# Side-chain swaps in a minibinder against an RNA polymerase sigma factor

The target is an RNA polymerase sigma factor from Pseudomonadota.

Target sequence: MSAAADESDAALATRAAGGDDQAYAALMRRHKASLYSFVRRYIGDPEAALDVLQETFVAAWQAIRRYDGGRPFATWLRAIALNKCRDRGRRLAVRRLVFGATDLDSAEARRQADPQGDAEGELQSAQRFAALDRAIARLPDKLKVPLILTQLEGFSQQAAAEQLGVSVKTIETRIYRARRRLAGELGDLEI

Starting binder: SNKEIKERLRQMVASNQRLLDYLIKNFEASPKIEENFAFVRELLDNEKENLAGDDDPIDEENAADVDYLLRGIRTYLIKALEHLKRQQQ

Modelled complex:
Amino acid sequence: MSAAADESDAALATRAAGGDDQAYAALMRRHKASLYSFVRRYIGDPEAALDVLQETFVAAWQAIRRYDGGRPFATWLRAIALNKCRDRGRRLAVRRLVFGATDLDSAEARRQADPQGDAEGELQSAQRFAALDRAIARLPDKLKVPLILTQLEGFSQQAAAEQLGVSVKTIETRIYRARRRLAGELGDLEI
Amino acid sequence: SNKEIKERLRQMVASNQRLLDYLIKNFEASPKIEENFAFVRELLDNEKENLAGDDDPIDEENAADVDYLLRGIRTYLIKALEHLKRQQQ
């Protein structure tokens, strides 16, 4: 066990801000799993979530000098990850629409017919989990993030409110609306 | 001013929704175009919710991201309209 594993996030972040690669690596190893879990839930695609995680680590390294210790490091890091998630989502949507516009005048429209899922012989519970993950990923950002933090990642409503810079009442309202939207979309699945 | 930015974005959403509704009602689109229309519908519904009646102001970076998306949607819908009109000729 390295000496870095015994240090607080704040102590490691101070050292990383001074250029200590090992302190930064220790911070990322410590927070990687929880950050991946959050990003994976937001995006709904495990491989894309790995890409976003990597982008987050690069951005955090560049921003660590500005980390002021006024809030928990994990909270600060998750804010960076959330920004990367949002930016990616809108970029991909625009890219898909540009591609779709190109297809309107192209013979390649037929070759771009993406095969539908085809998941045969899979367990019912596996099918249900995949549907839930997709439904969550499609939620509006304002509803998705409070839902993920409180219902999937185990945050208290107060902690989610602190993460997002809103009141606890706002978190409660957004969770309620998120659940209503999921119920409407999933229909027969009780959640 | 921040309320004005948010209201302009809401108007962009509504304008795109009207154009999408017009296209769906007045043209028979290929399955691929229909799939993209459903995608656009989902995007517009989500941004409508993101812009709904919250008292919190929208920050400039987020407003720019939403504006970029709504313009991309508009460009696609206009091109789809031009395409579908040509198919009727």

Every structure and every change in binding described here is a computed prediction, not a measurement.

## Step 1: G72L and H83M

Q: Would G72L and H83M make the binder better?

A: Probably, yes. On the binder's third helix, Gly72 only grazes target Leu97, whereas Leu72 rests against target Val94. Met83 gives up the histidine's packing and backbone hydrogen bond with target Leu104, although binder Ala80 now meets that residue. The added hydrophobic contact may outweigh the loss, but the swaps are not tested separately. This variant becomes the reference.

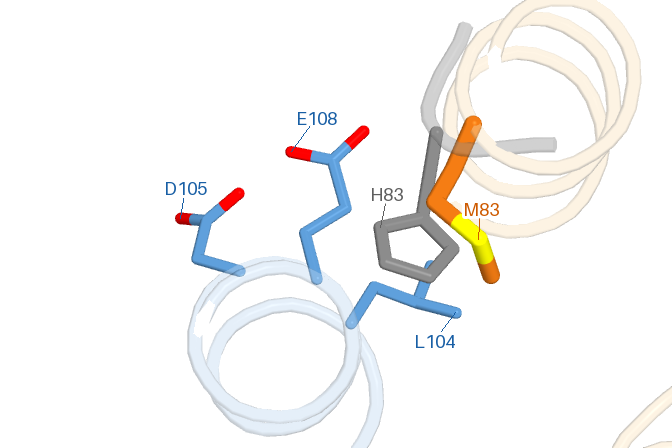
H83M beside target Leu104, Asp105 and Glu108, with the old side chain gray, the new one orange and target residues blue. The close-ups each come from a single predicted structure, whose polar contacts are dashed; the description keeps to bonds found in a majority of the models.

## Step 2: N46R and A80V

Q: What happens to affinity when N46R and A80V are introduced?

A: Predicted affinity falls sharply. In the binder's second helix, Arg46 still touches target Pro140 but loses the asparagine's hydrogen bond to the backbone of target Arg138. Binder Glu49 also loses its salt bridge to target Arg181, while Val80 contacts target Leu104 as alanine does. A long, positive side chain plausibly suits this basic patch poorly. The reference stays.

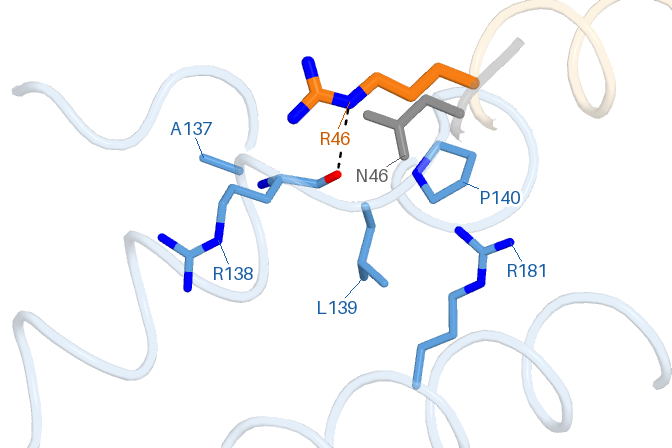
N46R beside target Arg138, Pro140 and Arg181.

## Step 3: N62D and V66L

Q: Should the variant with N62D and V66L be considered a downgrade from the reference?

A: No, it is a predicted upgrade. The direct contacts of these third-helix residues do not explain it: Asp62 loses the asparagine's hydrogen bond to target Arg90, and Leu66 has no lasting partner. Elsewhere, binder Asp55 gains a hydrogen bond to target Thr170 and binder Leu69 reaches target Leu97, so the benefit may be indirect. Both swaps are carried forward.

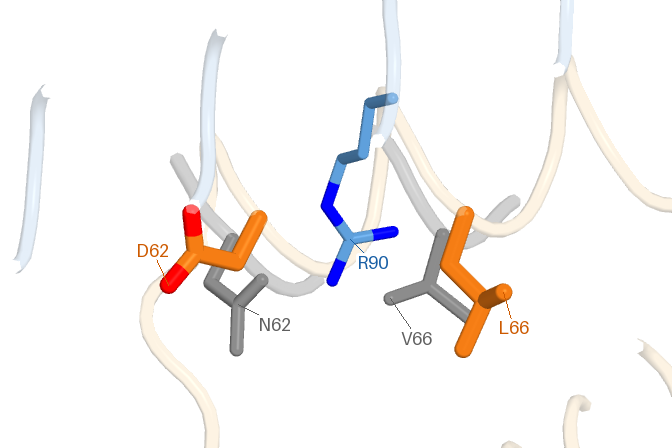
N62D and V66L near target Arg90.

## Step 4: D62L and R86H

Q: Is the variant with D62L and R86H expected to keep, gain or lose binding?

A: It is likely to keep it. Binder Leu62 lies against target Arg90, which the aspartate only brushes. Near the end of the third helix, His86 loses the arginine's salt bridge to target Glu108. The changes may cancel, or neither may matter much. The reference is unchanged.

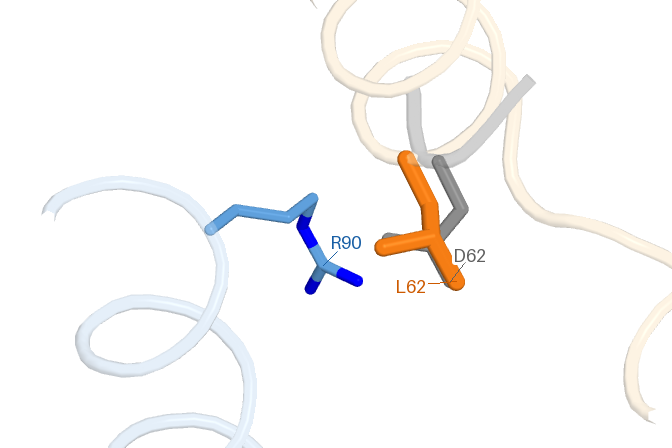
D62L beside target Arg90.

## Step 5: D56W and L69M

Q: Are D56W and L69M likely to hurt the interaction?

A: Yes, they are predicted to hurt it. Asp56, in a binder loop, forms salt bridges with target Lys142 and Arg174. Tryptophan leans on both but cannot balance their charge. On the third helix, Leu69 spans target Ala93, Val94 and Leu97, of which methionine retains only Val94. Either loss could contribute, and neither swap is kept.

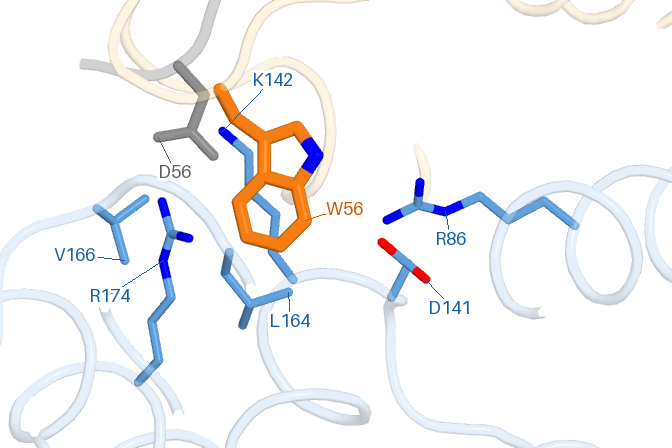
D56W among target Lys142, Leu164, Val166 and Arg174.

## Step 6: N46D and L66V

Q: Do N46D and L66V weaken or strengthen the association?

A: They weaken it in the prediction. Binder Asp46 forms a salt bridge with target Arg181 but loses the hydrogen bond to the backbone of target Arg138. Asparagine's amide can donate a hydrogen bond and a charged aspartate cannot, which may matter more than the added attraction. Binder Glu42 also loses its salt bridge to target Arg138, while position 66 stays out of regular contact. The reference stands.

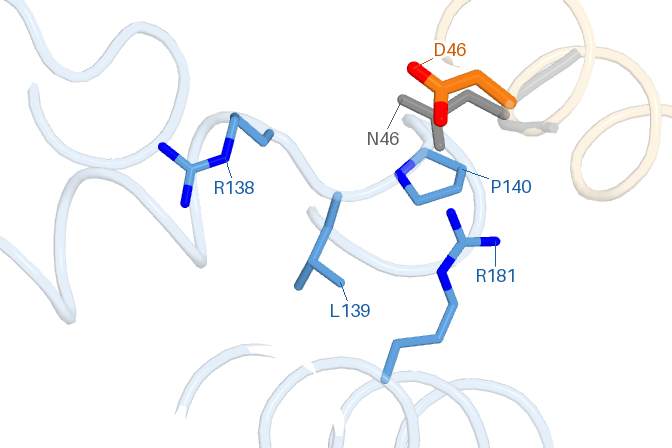
N46D beside target Arg138, Pro140 and Arg181.

## Step 7: D65S and K79V

Q: Would D65S and K79V make the binder better?

A: Probably not; it looks worse. On the third helix, Ser65 hydrogen-bonds to target Arg90, where aspartate simply rests against it. Val79 trades the lysine's salt bridge with target Asp105 for contact with target Leu104, and binder Leu69 slips off target Leu97. The new contacts apparently fail to repay these losses, so the pair is dropped.

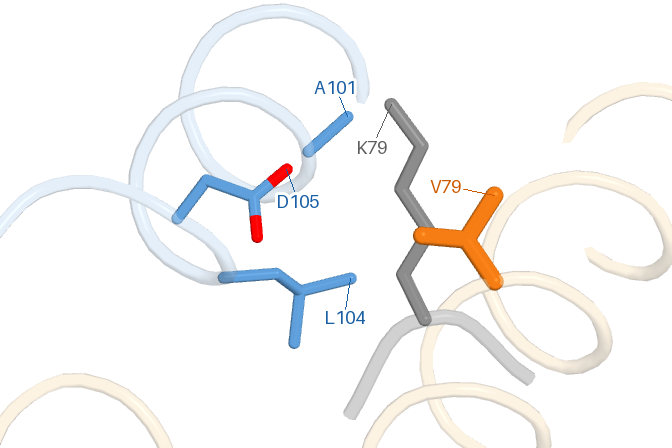
K79V near target Ala101, Leu104 and Asp105.

## Step 8: E35Y and E49R

Q: What happens to affinity when E35Y and E49R enter the second helix?

A: Predicted affinity falls steeply. The variant cannot be placed reliably on the target, so its contacts are unknown. In the reference, binder Glu35 hardly reaches target Arg96, while Glu49 lies on target Pro140 and Leu143 and pairs with target Arg177. Charge repulsion at position 49 is a reasonable guess. Both swaps are discarded.

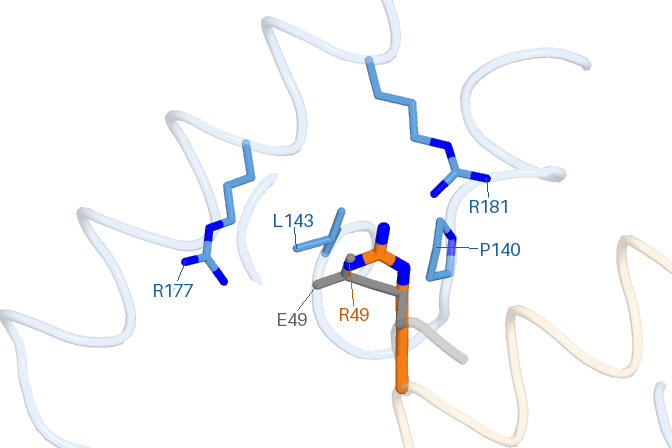
E49R with target Pro140, Leu143, Arg177 and Arg181.

## Step 9: D45I, L69A and L72S

Q: Should the variant with D45I, L69A and L72S count as a downgrade?

A: Yes, a large predicted downgrade. Binder Leu69 and Leu72 cover target Val94 and Leu97, which the smaller alanine and serine leave almost untouched. On the second helix, Ile45 remains as marginal to target Arg181 as the aspartate. Lost hydrophobic packing seems the likeliest cause, and the reference is retained.

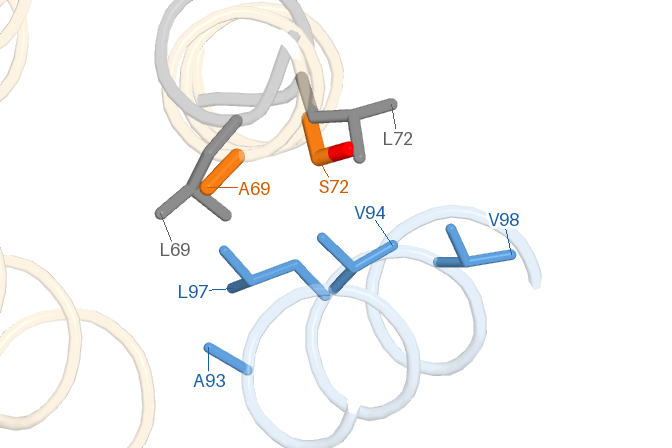
L72S and L69A opposite target Ala93, Val94, Leu97 and Val98.

## Step 10: E49S and L66Q

Q: Is the variant with E49S and L66Q expected to keep, gain or lose binding?

A: It is likely to lose a great deal. Binder Ser49 still meets target Pro140 but gives up target Leu143 and the salt bridge to Arg177. Nearby, binder Asn46 loses its hydrogen bonds to target Arg138 and Arg181. Gln66, like the leucine, finds no regular partner. A small polar residue at 49 may unsettle the whole patch. Neither swap is kept.

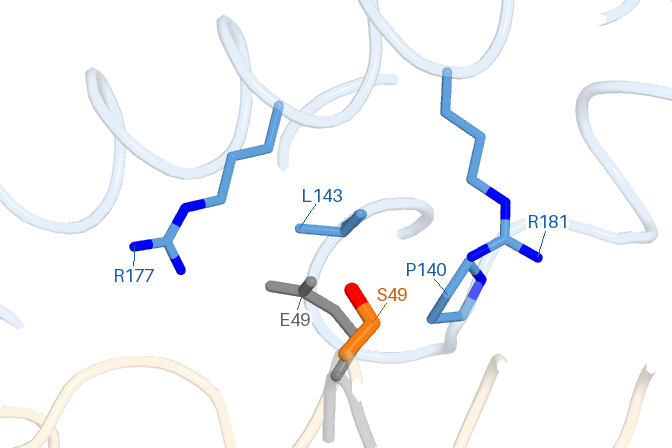
E49S beside target Pro140, Leu143, Arg177 and Arg181.

## Step 11: E42N, D55E and L69F

Q: Are E42N, D55E and L69F likely to hurt the interaction?

A: Yes, the predicted harm is severe. On the second helix, Asn42 loses the glutamate's salt bridge to target Arg138. In the loop, Glu55 exchanges a hydrogen bond to target Thr170 for contact with target Val166. Binder Phe69 no longer reaches target Leu97, and neither do binder Leu72 and Ile73, suggesting that the ring disrupts its neighbours' fit. The blame cannot be divided, and all three are dropped.

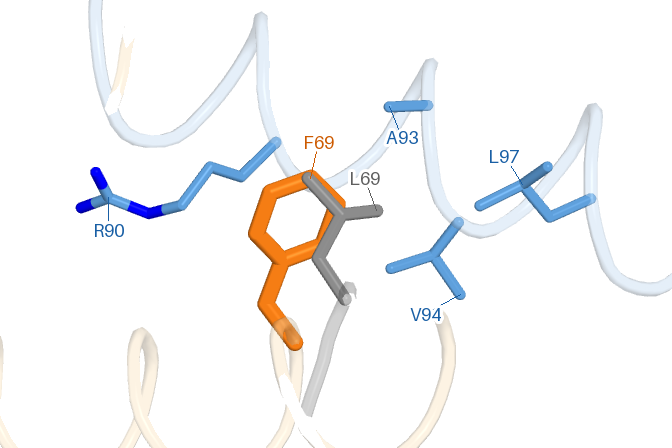
L69F opposite target Arg90, Ala93, Val94 and Leu97.

## Step 12: N46D and N50V

Q: Do N46D and N50V weaken or strengthen the association?

A: They greatly weaken the modelled association. Asn50, on the second helix, hydrogen-bonds to the backbone of target Asp141 and Lys142. Valine has no polar group for this and loses contact. Binder Asp46 keeps only its packing with target Pro140. The fall is larger than with N46D in step 6, which suggests that Asn50 matters too. The reference stays.

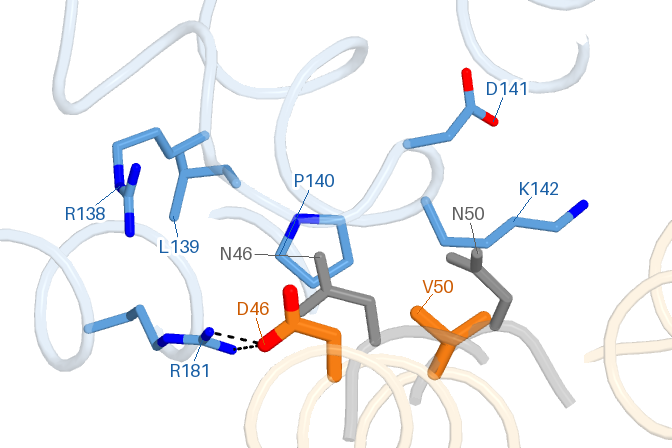
N46D and N50V along target Arg138, Pro140, Asp141 and Lys142.

## Step 13: E47D and D55S

Q: Would E47D and D55S make the binder better?

A: Probably not; it looks far worse. No trustworthy bound arrangement emerges for this variant. In the reference, second-helix Glu47 has no persistent target contact, and loop residue Asp55 hydrogen-bonds to target Thr170. Disturbing that bond may contribute, but the contacts do not explain so large a drop. Both swaps are set aside.

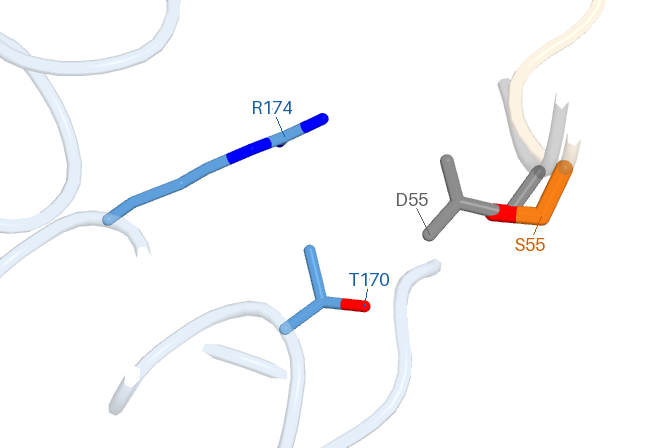
D55S near target Thr170 and Arg174, with the variant laid onto the reference's pose.

## Step 14: E49V, D65S and M83H

Q: What happens to affinity when E49V, D65S and M83H are introduced?

A: Predicted affinity rises. Binder Val49 gives up the salt bridge to target Arg177 but, unlike serine, stays against both target Pro140 and Leu143. This suggests that position 49 needs nonpolar contact more than negative charge. The restored His83 settles against target Leu104.

Binder Ser65 hydrogen-bonds to target Arg90, which also gains contacts with binder Glu47, Asp62 and Leu66. Since D65S belongs to the losing pair in step 7, it is no guarantee of improvement, and credit goes to the combination. This variant becomes the reference.

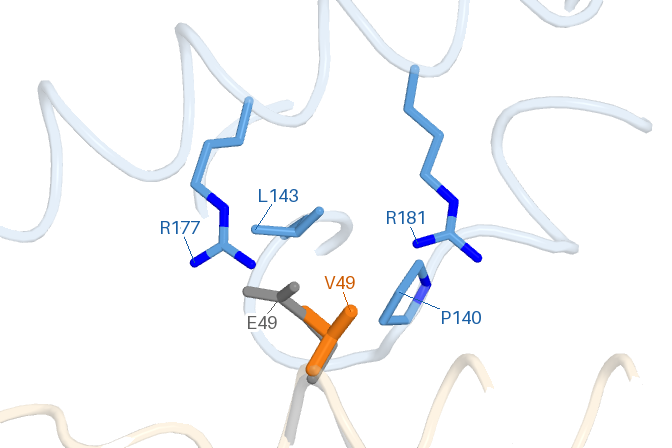
E49V beside target Pro140, Leu143, Arg177 and Arg181.

## Step 15: K32S, N50Q and A80V

Q: Should the variant with K32S, N50Q and A80V be considered a downgrade?

A: Yes, a steep one by prediction. Early in the second helix, Ser32 loses the lysine's salt bridge to target Asp103. Binder Gln50 keeps the hydrogen bonds to the backbone of target Asp141 and Lys142, and Val80 rests on target Leu104. However, the binder's loop loses contacts with target Thr170 and Val166, perhaps displaced by the longer glutamine. A80V also appears in step 2's large loss, so it remains a suspect. None is kept.

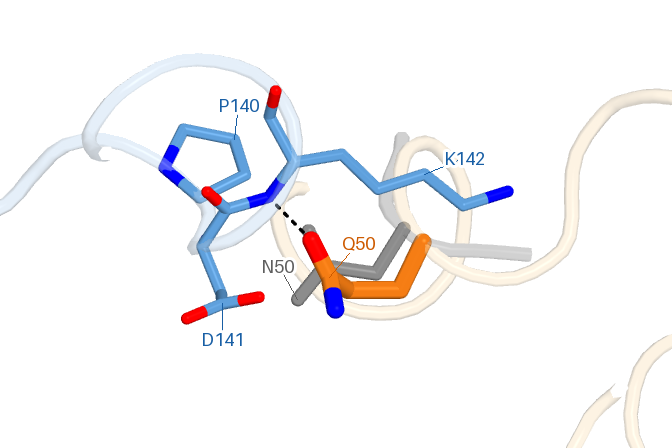
N50Q beside target Pro140, Asp141 and Lys142.

## Step 16: E35R and E47L

Q: Do E35R and E47L weaken or strengthen the association?

A: They are predicted to do neither. Binder position 35 only skims target Arg96 with either charge. Leu47 loses the glutamate's salt bridge to target Arg90, while the backbone of binder Ala52 gains a hydrogen bond to target Lys142. That salt bridge appears dispensable or replaceable. The reference is unchanged.

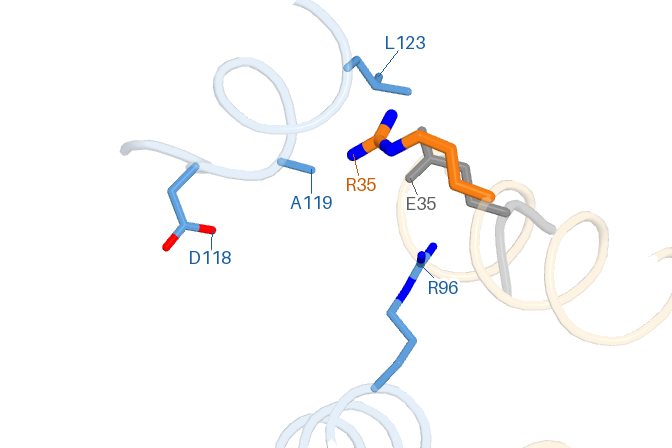
E35R with target Arg96, Asp118, Ala119 and Leu123.

## What this target wants from a binder

The best design is the reference from step 14, which is predicted to bind far better than the start. It carries E49V, N62D, D65S, V66L and G72L, with position 83 back to histidine.

Final binder: SNKEIKERLRQMVASNQRLLDYLIKNFEASPKIEENFAFVRELLDNEKVNLAGDDDPIDEEDAASLDYLLRLIRTYLIKALEHLKRQQQ

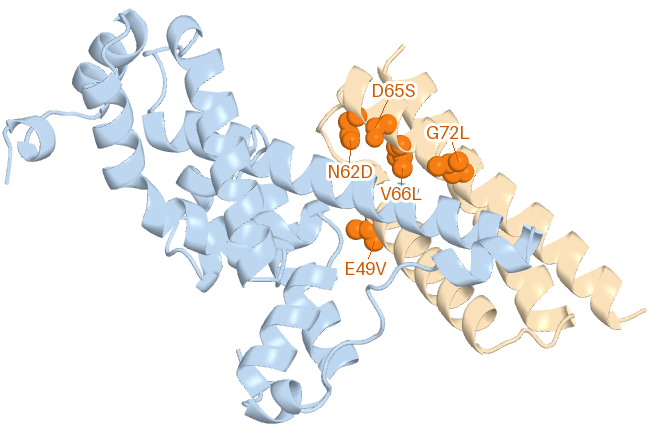
The final complex, with the target pale blue, the binder pale orange and side chains that differ from the start as orange spheres.

The predictions favor a hydrophobic third-helix face, with binder Tyr68, Leu69, Leu72, Ile73 and Tyr76 covering the target helix around Val94 and Leu97. Leucine looks best suited to 69 and 72. Around this face, binder Asp62 and Ser65 offer polar partners to target Arg90, while binder Lys32 and Lys79 pair with target Asp103 and Asp105.

Around target Pro140, they favor asparagines at binder positions 46 and 50 to hydrogen-bond with the backbone, and a side chain at 49, such as valine, that also reaches target Leu143. Acidic residues suit the surroundings: binder Glu42 meets target Arg138, Asp55 meets target Thr170, and Asp56 meets target Lys142 and Arg174.

Because the swaps come in groups, each single-position lesson is an inference. With that caution, the predictions favor avoiding arginine at binder positions 46 and 49, serine at 49, replacements for Asn46, Asn50 or the loop aspartates at 55 and 56, and smaller, more flexible or aromatic substitutes for Leu69.